# Designing a minibinder for Veillonella dTTP/UTP pyrophosphatase

Target, the dTTP/UTP pyrophosphatase of Veillonella: MSTLYLASTSPRRSELLSQVGIKHTVVKSNYKEDNTLLTSPVELVERQALGKAREAIGIPSGRQLVLGADTIVVSDEQVLGKPISIEDARKMLAQLSGKEHLVITGVALLCDGVERVFHVITRVLFKELSDDEINAYIKTGEPFDKAGSYGIQGIGALWVREIHGSYTNIVGLPVEVVYDELQKLLR

Starting minibinder: QKTEAERVAERIDAFVERARRAARERGDEDILTDEEKQELYRLMYFYTEASGDEEMARRWQRKAFQ

A model of the two together, with the target as the first chain:
Amino acid sequence: MSTLYLASTSPRRSELLSQVGIKHTVVKSNYKEDNTLLTSPVELVERQALGKAREAIGIPSGRQLVLGADTIVVSDEQVLGKPISIEDARKMLAQLSGKEHLVITGVALLCDGVERVFHVITRVLFKELSDDEINAYIKTGEPFDKAGSYGIQGIGALWVREIHGSYTNIVGLPVEVVYDELQKLLR
Amino acid sequence: QKTEAERVAERIDAFVERARRAARERGDEDILTDEEKQELYRLMYFYTEASGDEEMARRWQRKAFQ
């Protein structure tokens, strides 16, 4: 019998799995993220998702399923991480304003020495944001722990006009795809 | 001469840098501890108060002190 171990301390990923009834245990990973790697955004998230899963801590011996994930926001071919300052958050939101960006999640599923690694891309269109809207949003504090300085499950939903692809991917984990891939691995 | 809001913004920036470093050292990818969340709530209270945004300052005051 296999237990799913989530090698991510992100509460959003654990909540998404719980929301759809996928039982799991959260564990930490020894993997150190390095967003300075000179690679494509897709290769970056897949590599980091795999690294997190491979370096998961506290996995019991026996047949276990380990899930690693990494999520980035890409605008104008630039990876946008979490803001490092108020001014950085303002610049990111101004950059996203009125145009499309990508949310890309890399996912790694490890089982019995088999490594299934993939990515999911969602396109997101923002409305035009005024300076007043940006400043008011920053004052909510919501940007400071989010890639791209926004979260779709909160006040940041007001900025989203269109979504093309997986909604849960934007939240932090494309659970509909993870579910399908888990079924394949359990066969 | 820096305004009070600008001085508090610098404190927020320093906090963000420390929290990211601490999370990296713990092996946590994205998570503020409960203690760090409370510090952020207090900093946001002071920032919005110094900015003259009384409504947001009240919202942060409730989060910071409850």

All structures and binding effects described here are computed predictions, not measurements.

## 1. L32F

The binder's loop residue Leu32 has no lasting contact with the target. What is the predicted effect of L32F on binding?

Result: Improvement, so this variant becomes the incumbent, the best design so far. Phe32 rests against target Asp145, while binder Ile12 gains contact with target Phe144 and binder Arg20 with target Lys82. The larger ring probably fills space that leucine leaves open.

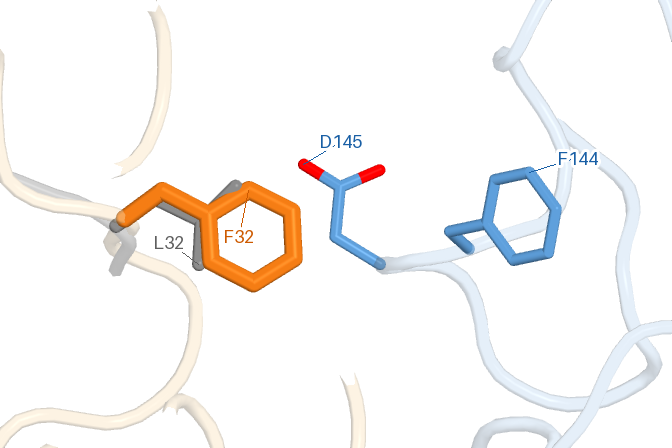
L32F near target Phe144 and Asp145, with the old side chain gray, the new one orange and target residues blue. Throughout, dashed lines are the polar contacts of just the one model drawn; the discussion ignores those that don't recur across predictions.

## 2. Y47R

Tyr47, in the binder's second helix, lies against target Ile86. Is Y47R predicted to enhance binding?

Result: No, it is greatly diminished, and the incumbent stays. No reliable binding arrangement emerges. Arginine is probably a poor substitute for an aromatic ring beside a hydrophobic side chain, especially with positive target residues nearby.

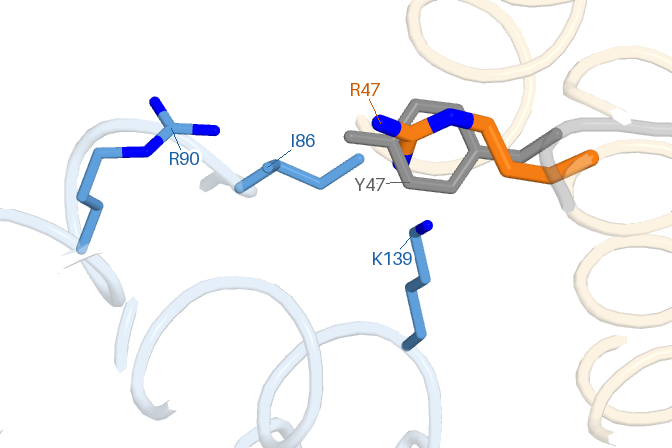
Y47R with target Ile86, Arg90 and Lys139.

## 3. R26Q/D28M/E29G

Binder Arg26 grazes target Lys28, with which binder Asp28 forms a salt bridge. Binder Glu29 pairs with target Arg13 and Lys52 and hydrogen-bonds to Ser8, Thr9 and Lys82. Is predicted binding stronger or weaker with R26Q/D28M/E29G?

Result: Much weaker, and the variant is dropped. Its placement on the target is uncertain. Removing acids that face positive residues is a plausible cause, but the replacements cannot be judged separately.

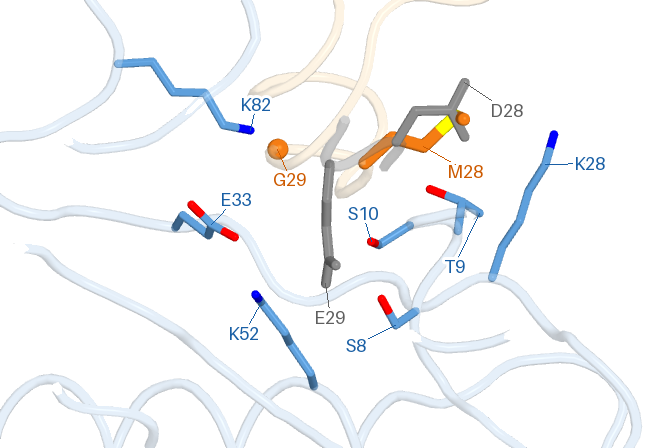
E29G and D28M with target Ser8, Thr9, Lys28, Lys52 and Lys82.

## 4. R20Q

Arg20, in the binder's first helix, leans on target Lys82 and hydrogen-bonds to its backbone. Is R20Q likely to harm binding?

Result: No, it is predicted to help, and it joins the incumbent. Gln20 bonds to the backbone of target Pro83 instead. A neutral amide may suit this loop because it offers a hydrogen bond without placing positive charge beside a lysine.

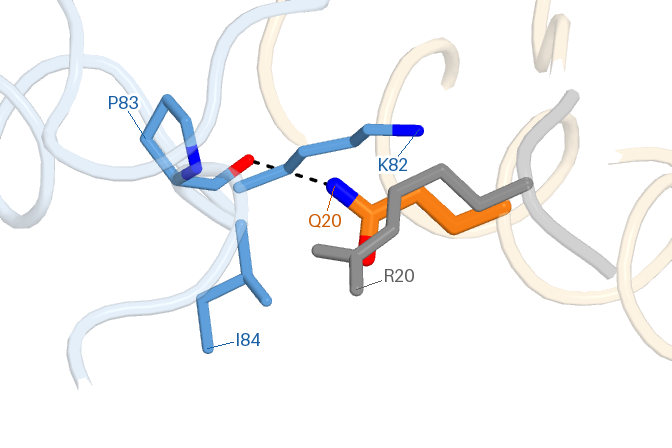
R20Q with target Lys82, Pro83 and Ile84.

## 5. V16I

Val16, also in the binder's first helix, touches target Ile84 and Phe144. What is the call on V16I: keep, cut or indifferent?

Result: Keep; predicted binding improves. Ile16 has the same partners, and its extra carbon probably fills this hydrophobic patch more fully. Binder Trp60 loses contact with target Gly141, but the variant still becomes the incumbent.

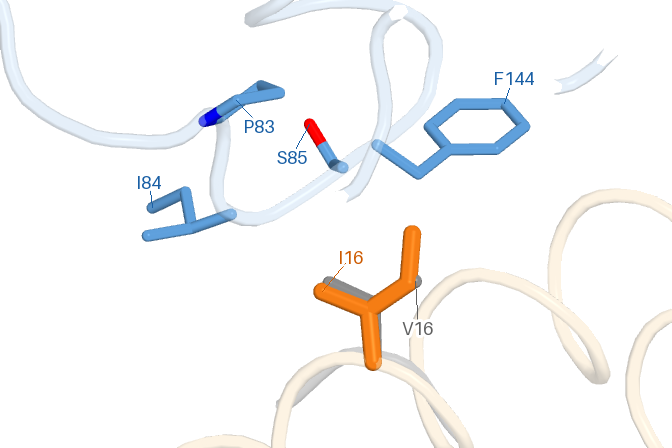
V16I with target Ile84, Ser85 and Phe144.

## 6. D53Q

Asp53, in the loop after the binder's second helix, forms a salt bridge with target Lys139. How would you sum up the predicted effect of D53Q on binding?

Result: Decline, and a steep one, so Asp53 stays. Gln53 still touches the lysine but cannot pair with its charge, which likely explains the loss. Elsewhere, binder Tyr47 reaches Lys139, and binder Asp30 comes near the similarly charged target Asp145.

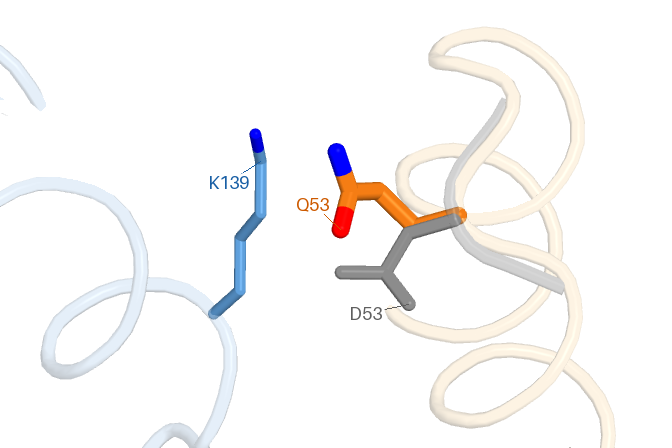
D53Q with target Lys139.

## 7. E29D

Binder Glu29 touches target Ser8 and Lys52, forms salt bridges with Arg13 and Lys52, and hydrogen-bonds to Ser8, Thr9 and Lys82. Does E29D enhance modelled binding?

Result: No, it is diminished, and Glu29 remains. Asp29 preserves the salt bridges but loses the side-chain bond to the target's Thr9 backbone and the close packing against Lys52. Reach seems to matter here as well as charge.

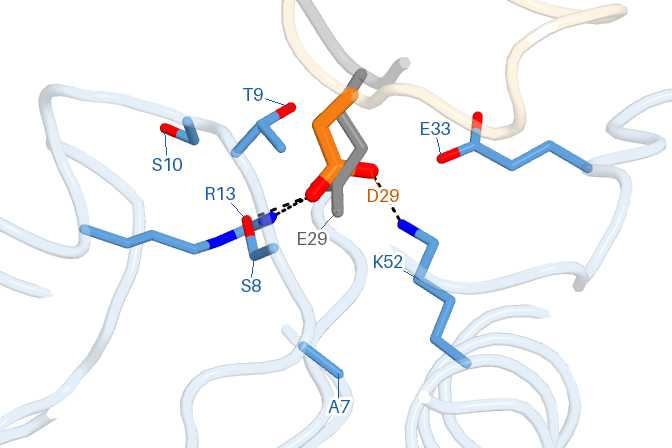
E29D with target Ser8, Thr9, Arg13 and Lys52.

## 8. D13V/E29R/L40Q

Binder Asp13 touches target Ser85 and bonds to the backbone of Ile86. Binder Glu29 pairs with target Arg13 and Lys52, and binder Leu40 brushes target Phe144. Should D13V/E29R/L40Q give stronger or weaker binding?

Result: Far weaker in the prediction, with no dependable complex, so the incumbent stands. Arg29 would bring positive charge into a positive site, and valine's side chain cannot hydrogen-bond. Either could contribute, as could the polar Gln40.

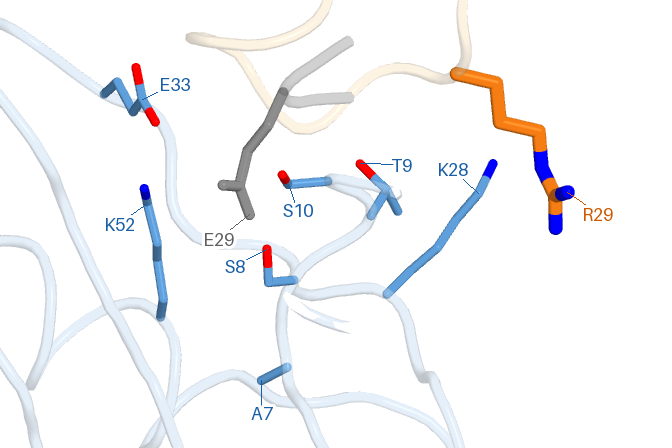
E29R with target Ser8, Thr9, Glu33 and Lys52, shown with the designs superimposed.

## 9. E25I/F32M/M44R

Binder Glu25 bonds through its backbone to target Lys32. Binder Phe32 contacts target Phe144 and Asp145, and binder Met44 contacts target Lys139 and Phe144. Is E25I/F32M/M44R likely to be harmful?

Result: Yes, predicted binding falls sharply, and the variant is discarded. The binder sits differently, with Met32 against target Ser85 and neither Ile25 nor Arg44 in steady contact. Disrupted packing around target Phe144 may be responsible, though no single replacement can be blamed.

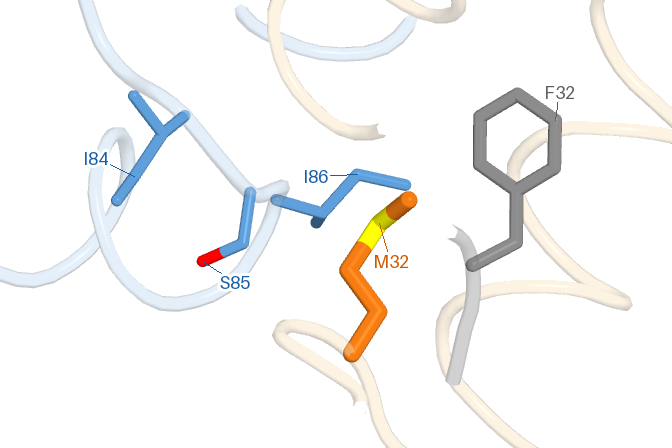
F32M with target Ile84, Ser85 and Ile86, shown with the designs superimposed.

## 10. I16L

Binder Ile16 sits against target Ile84 and Phe144. Keep, cut or indifferent on I16L?

Result: Indifferent; predicted binding is about level, so the incumbent retains Ile16. Leu16 holds the same partners and adds target Ser85, while binder Trp60 regains target Gly141. Hydrophobic volume appears to matter more here than where the side chain branches.

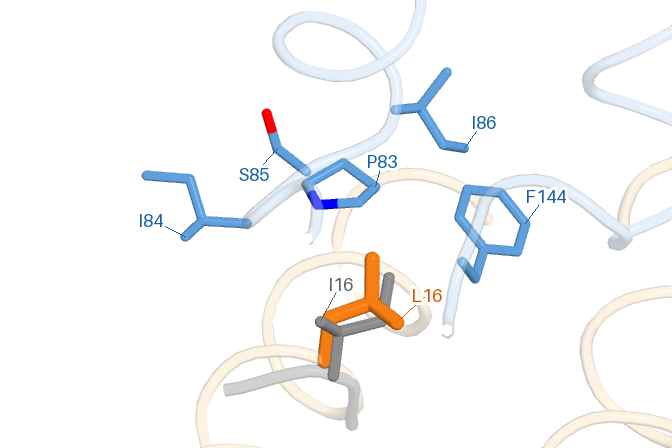
I16L with target Ile84, Ser85 and Phe144.

## 11. Q20R

Binder Gln20 hydrogen-bonds to the backbone of target Pro83. Which word describes the predicted effect of Q20R on binding?

Result: Decline, so Gln20 is retained. Arg20 returns to target Lys82, lying against it and bonding to its backbone. This agrees with variant 4 and again suggests that a neutral amide fits better than a positive side chain.

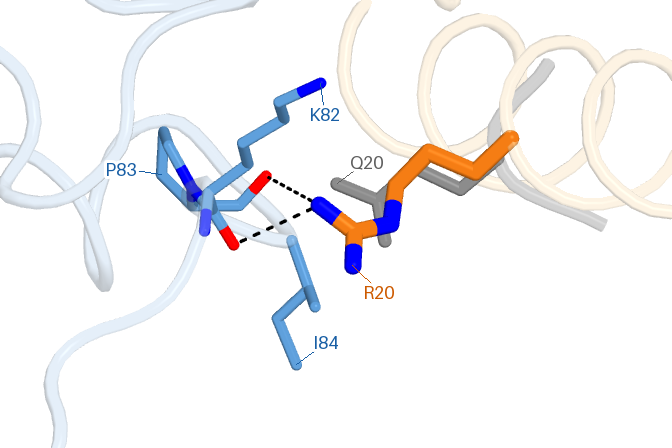
Q20R with target Lys82, Pro83 and Ile84.

## 12. D28G

The binder's loop residue Asp28 forms a salt bridge with target Lys28. Is binding expected to be enhanced by D28G?

Result: No, the prediction is diminished binding, and Asp28 stays. Gly28 makes no persistent contact. Binder Glu29 trades a bond with target Thr9 for one with Ser10, and binder Asp30 leaves target Pro11. The lost charge pair and a more flexible loop may both contribute.

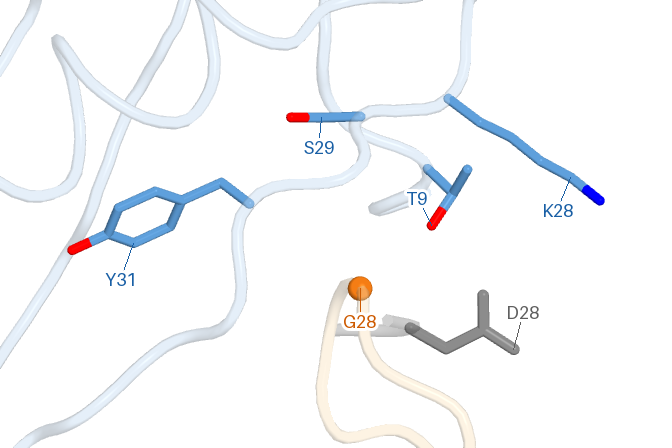
D28G with target Thr9, Lys28, Ser29 and Tyr31.

## 13. I16R/E25Y/G27S

Binder Ile16 contacts target Ile84 and Phe144, and the backbone of binder Glu25 bonds to target Lys32. Binder Gly27 skims target Ser29 and Lys32. Which fits the predicted binding of I16R/E25Y/G27S, stronger or weaker?

Result: Weaker by a wide margin, so nothing carries forward. The model finds no convincing placement. Charged arginine in a hydrophobic patch is a likely problem, although the other replacements may share the blame.

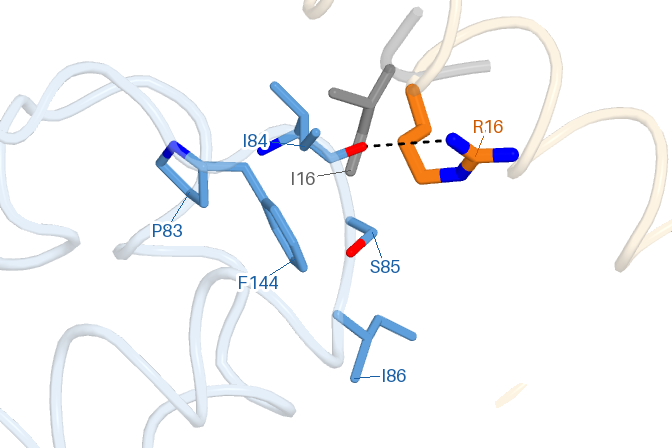
I16R with target Ile84, Ser85 and Phe144.

## 14. R24Q/E29N/Y47L

Binder Arg24 lightly touches target Lys32, binder Glu29 pairs with target Arg13 and Lys52, and binder Tyr47 rests on target Ile86. Is R24Q/E29N/Y47L likely to hurt binding?

Result: Yes, it is predicted to be very harmful, and the incumbent holds. The binder has no well-defined position. Asparagine cannot form salt bridges and leucine offers less surface than tyrosine, but their separate costs are unknown.

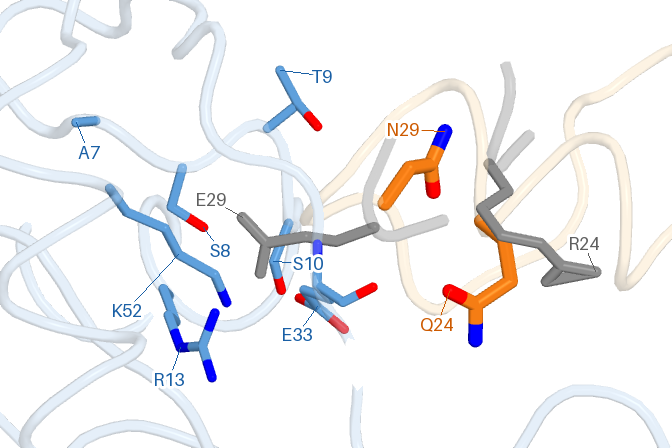
E29N and R24Q with target Ser8, Thr9, Arg13, Glu33 and Lys52.

## 15. E25Q

Glu25, near the end of the binder's first helix, bonds through its backbone to target Lys32. What is the verdict on E25Q: keep, cut or indifferent?

Result: Indifferent; computed binding is essentially flat, and Glu25 stays. Gln25 only grazes the lysine, suggesting that neither the negative charge nor that backbone bond contributes much.

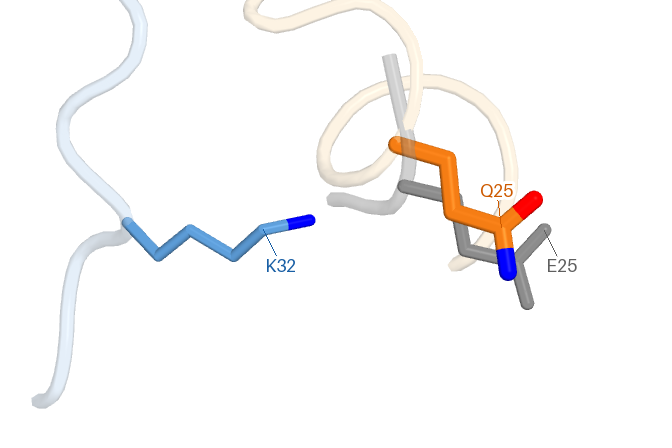
E25Q with target Lys32.

## 16. G27S/D28Q/E29D

In the binder's first loop, Gly27 brushes target Ser29 and Lys32, Asp28 pairs with target Lys28, and Glu29 pairs with target Arg13 and Lys52. What is predicted for binding with G27S/D28Q/E29D?

Result: Decline, a large one, and the variant is set aside. No trustworthy complex emerges. E29D is unfavorable alone, and losing the charge at binder position 28 and the glycine's flexibility may compound that cost.

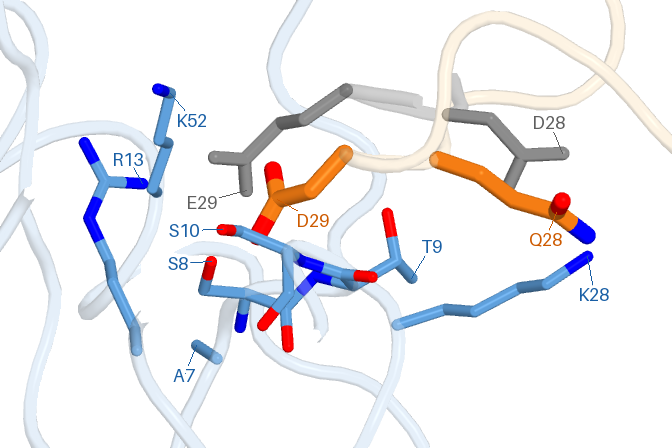
E29D and D28Q with target Ser8, Arg13, Lys28 and Lys52, shown with the designs superimposed.

## 17. R24L

Arg24, in the binder's first helix, makes only slight contact with target Lys32. Does R24L enhance predicted binding?

Result: No, it is essentially unaltered, so the incumbent remains. Leu24 skims target Lys32 and Glu33, while binder Asp30 approaches target Asp145. Neither arginine nor leucine seems to engage this edge enough to matter.

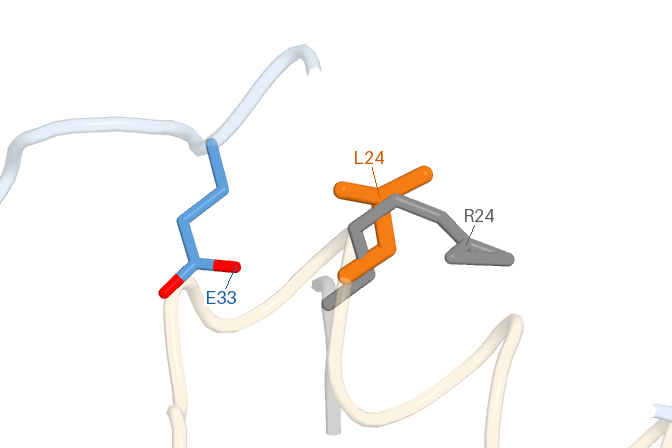
R24L with target Glu33.

## 18. E17R/R24Y/S51E

In the binder's first helix, Glu17 has no stable target contact and Arg24 grazes target Lys32. In the second, Ser51 grazes target Lys139. Is predicted binding stronger or weaker with E17R/R24Y/S51E?

Result: Stronger, and this variant becomes the incumbent. Arg17 bonds to the backbone of target Ile84. Tyr24 lies against target Lys32 and bonds to it through its own backbone, and Glu51 forms a salt bridge with target Lys139. Binder Trp60 also regains target Gly141, while binder Asp30 sits near target Asp145. Each replacement plausibly helps, but none is tested alone.

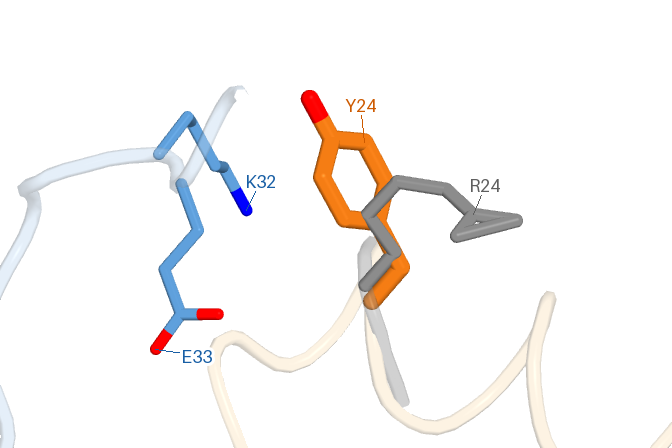
R24Y with target Lys32 and Glu33.

## The best design and what the predictions favor

Variant 18 is the best overall, carrying V16I/E17R/R20Q/R24Y/L32F/S51E. It is predicted to bind far better than the starting design, with a confidently modelled interface.

Final sequence: QKTEAERVAERIDAFIRRAQRAAYERGDEDIFTDEEKQELYRLMYFYTEAEGDEEMARRWQRKAFQ

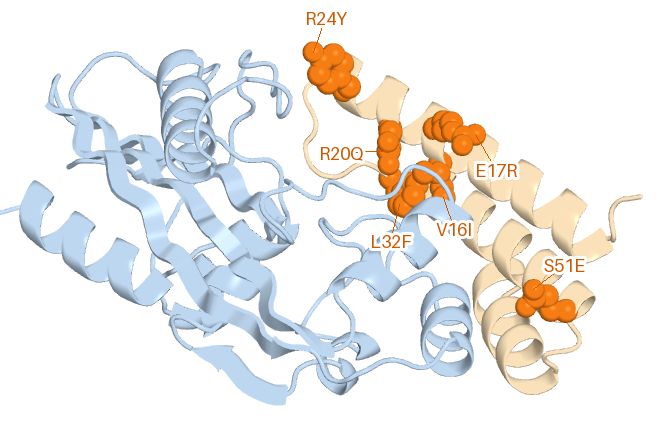
The whole final complex, with the target pale blue, the binder pale orange and side chains that differ from the start as orange spheres.

The predictions favor acids facing the target's positive residues: binder Asp28 at Lys28, Glu29 at Arg13 and Lys52, and Asp53 at Lys139. Position 29 prefers glutamate's reach to aspartate's.

They also favor hydrophobic cover for target Ile84, Ile86 and Phe144. That means isoleucine or leucine at binder position 16, phenylalanine at 32 and tyrosine at 47. Binder Ile12, Leu40 and Met44 add to this cover, and Thr48, Met56 and Trp60 line the target stretch from Lys139 to Gly141, though none is tested individually.

The target backbone from Pro83 to Ile86 takes hydrogen bonds from binder Gln20, Arg17 and Asp13, with the clearest evidence for glutamine at 20. Arg17, Tyr24 and Glu51 are supported only as a group, and binder positions 24 and 25 tolerate some change.

The predictions argue against removing the charge at binder position 28 or 53, shortening Glu29, or placing arginine at 20 or 47. Combined replacements also suggest avoiding a neutral or positive residue at 29 and charged side chains against target Phe144.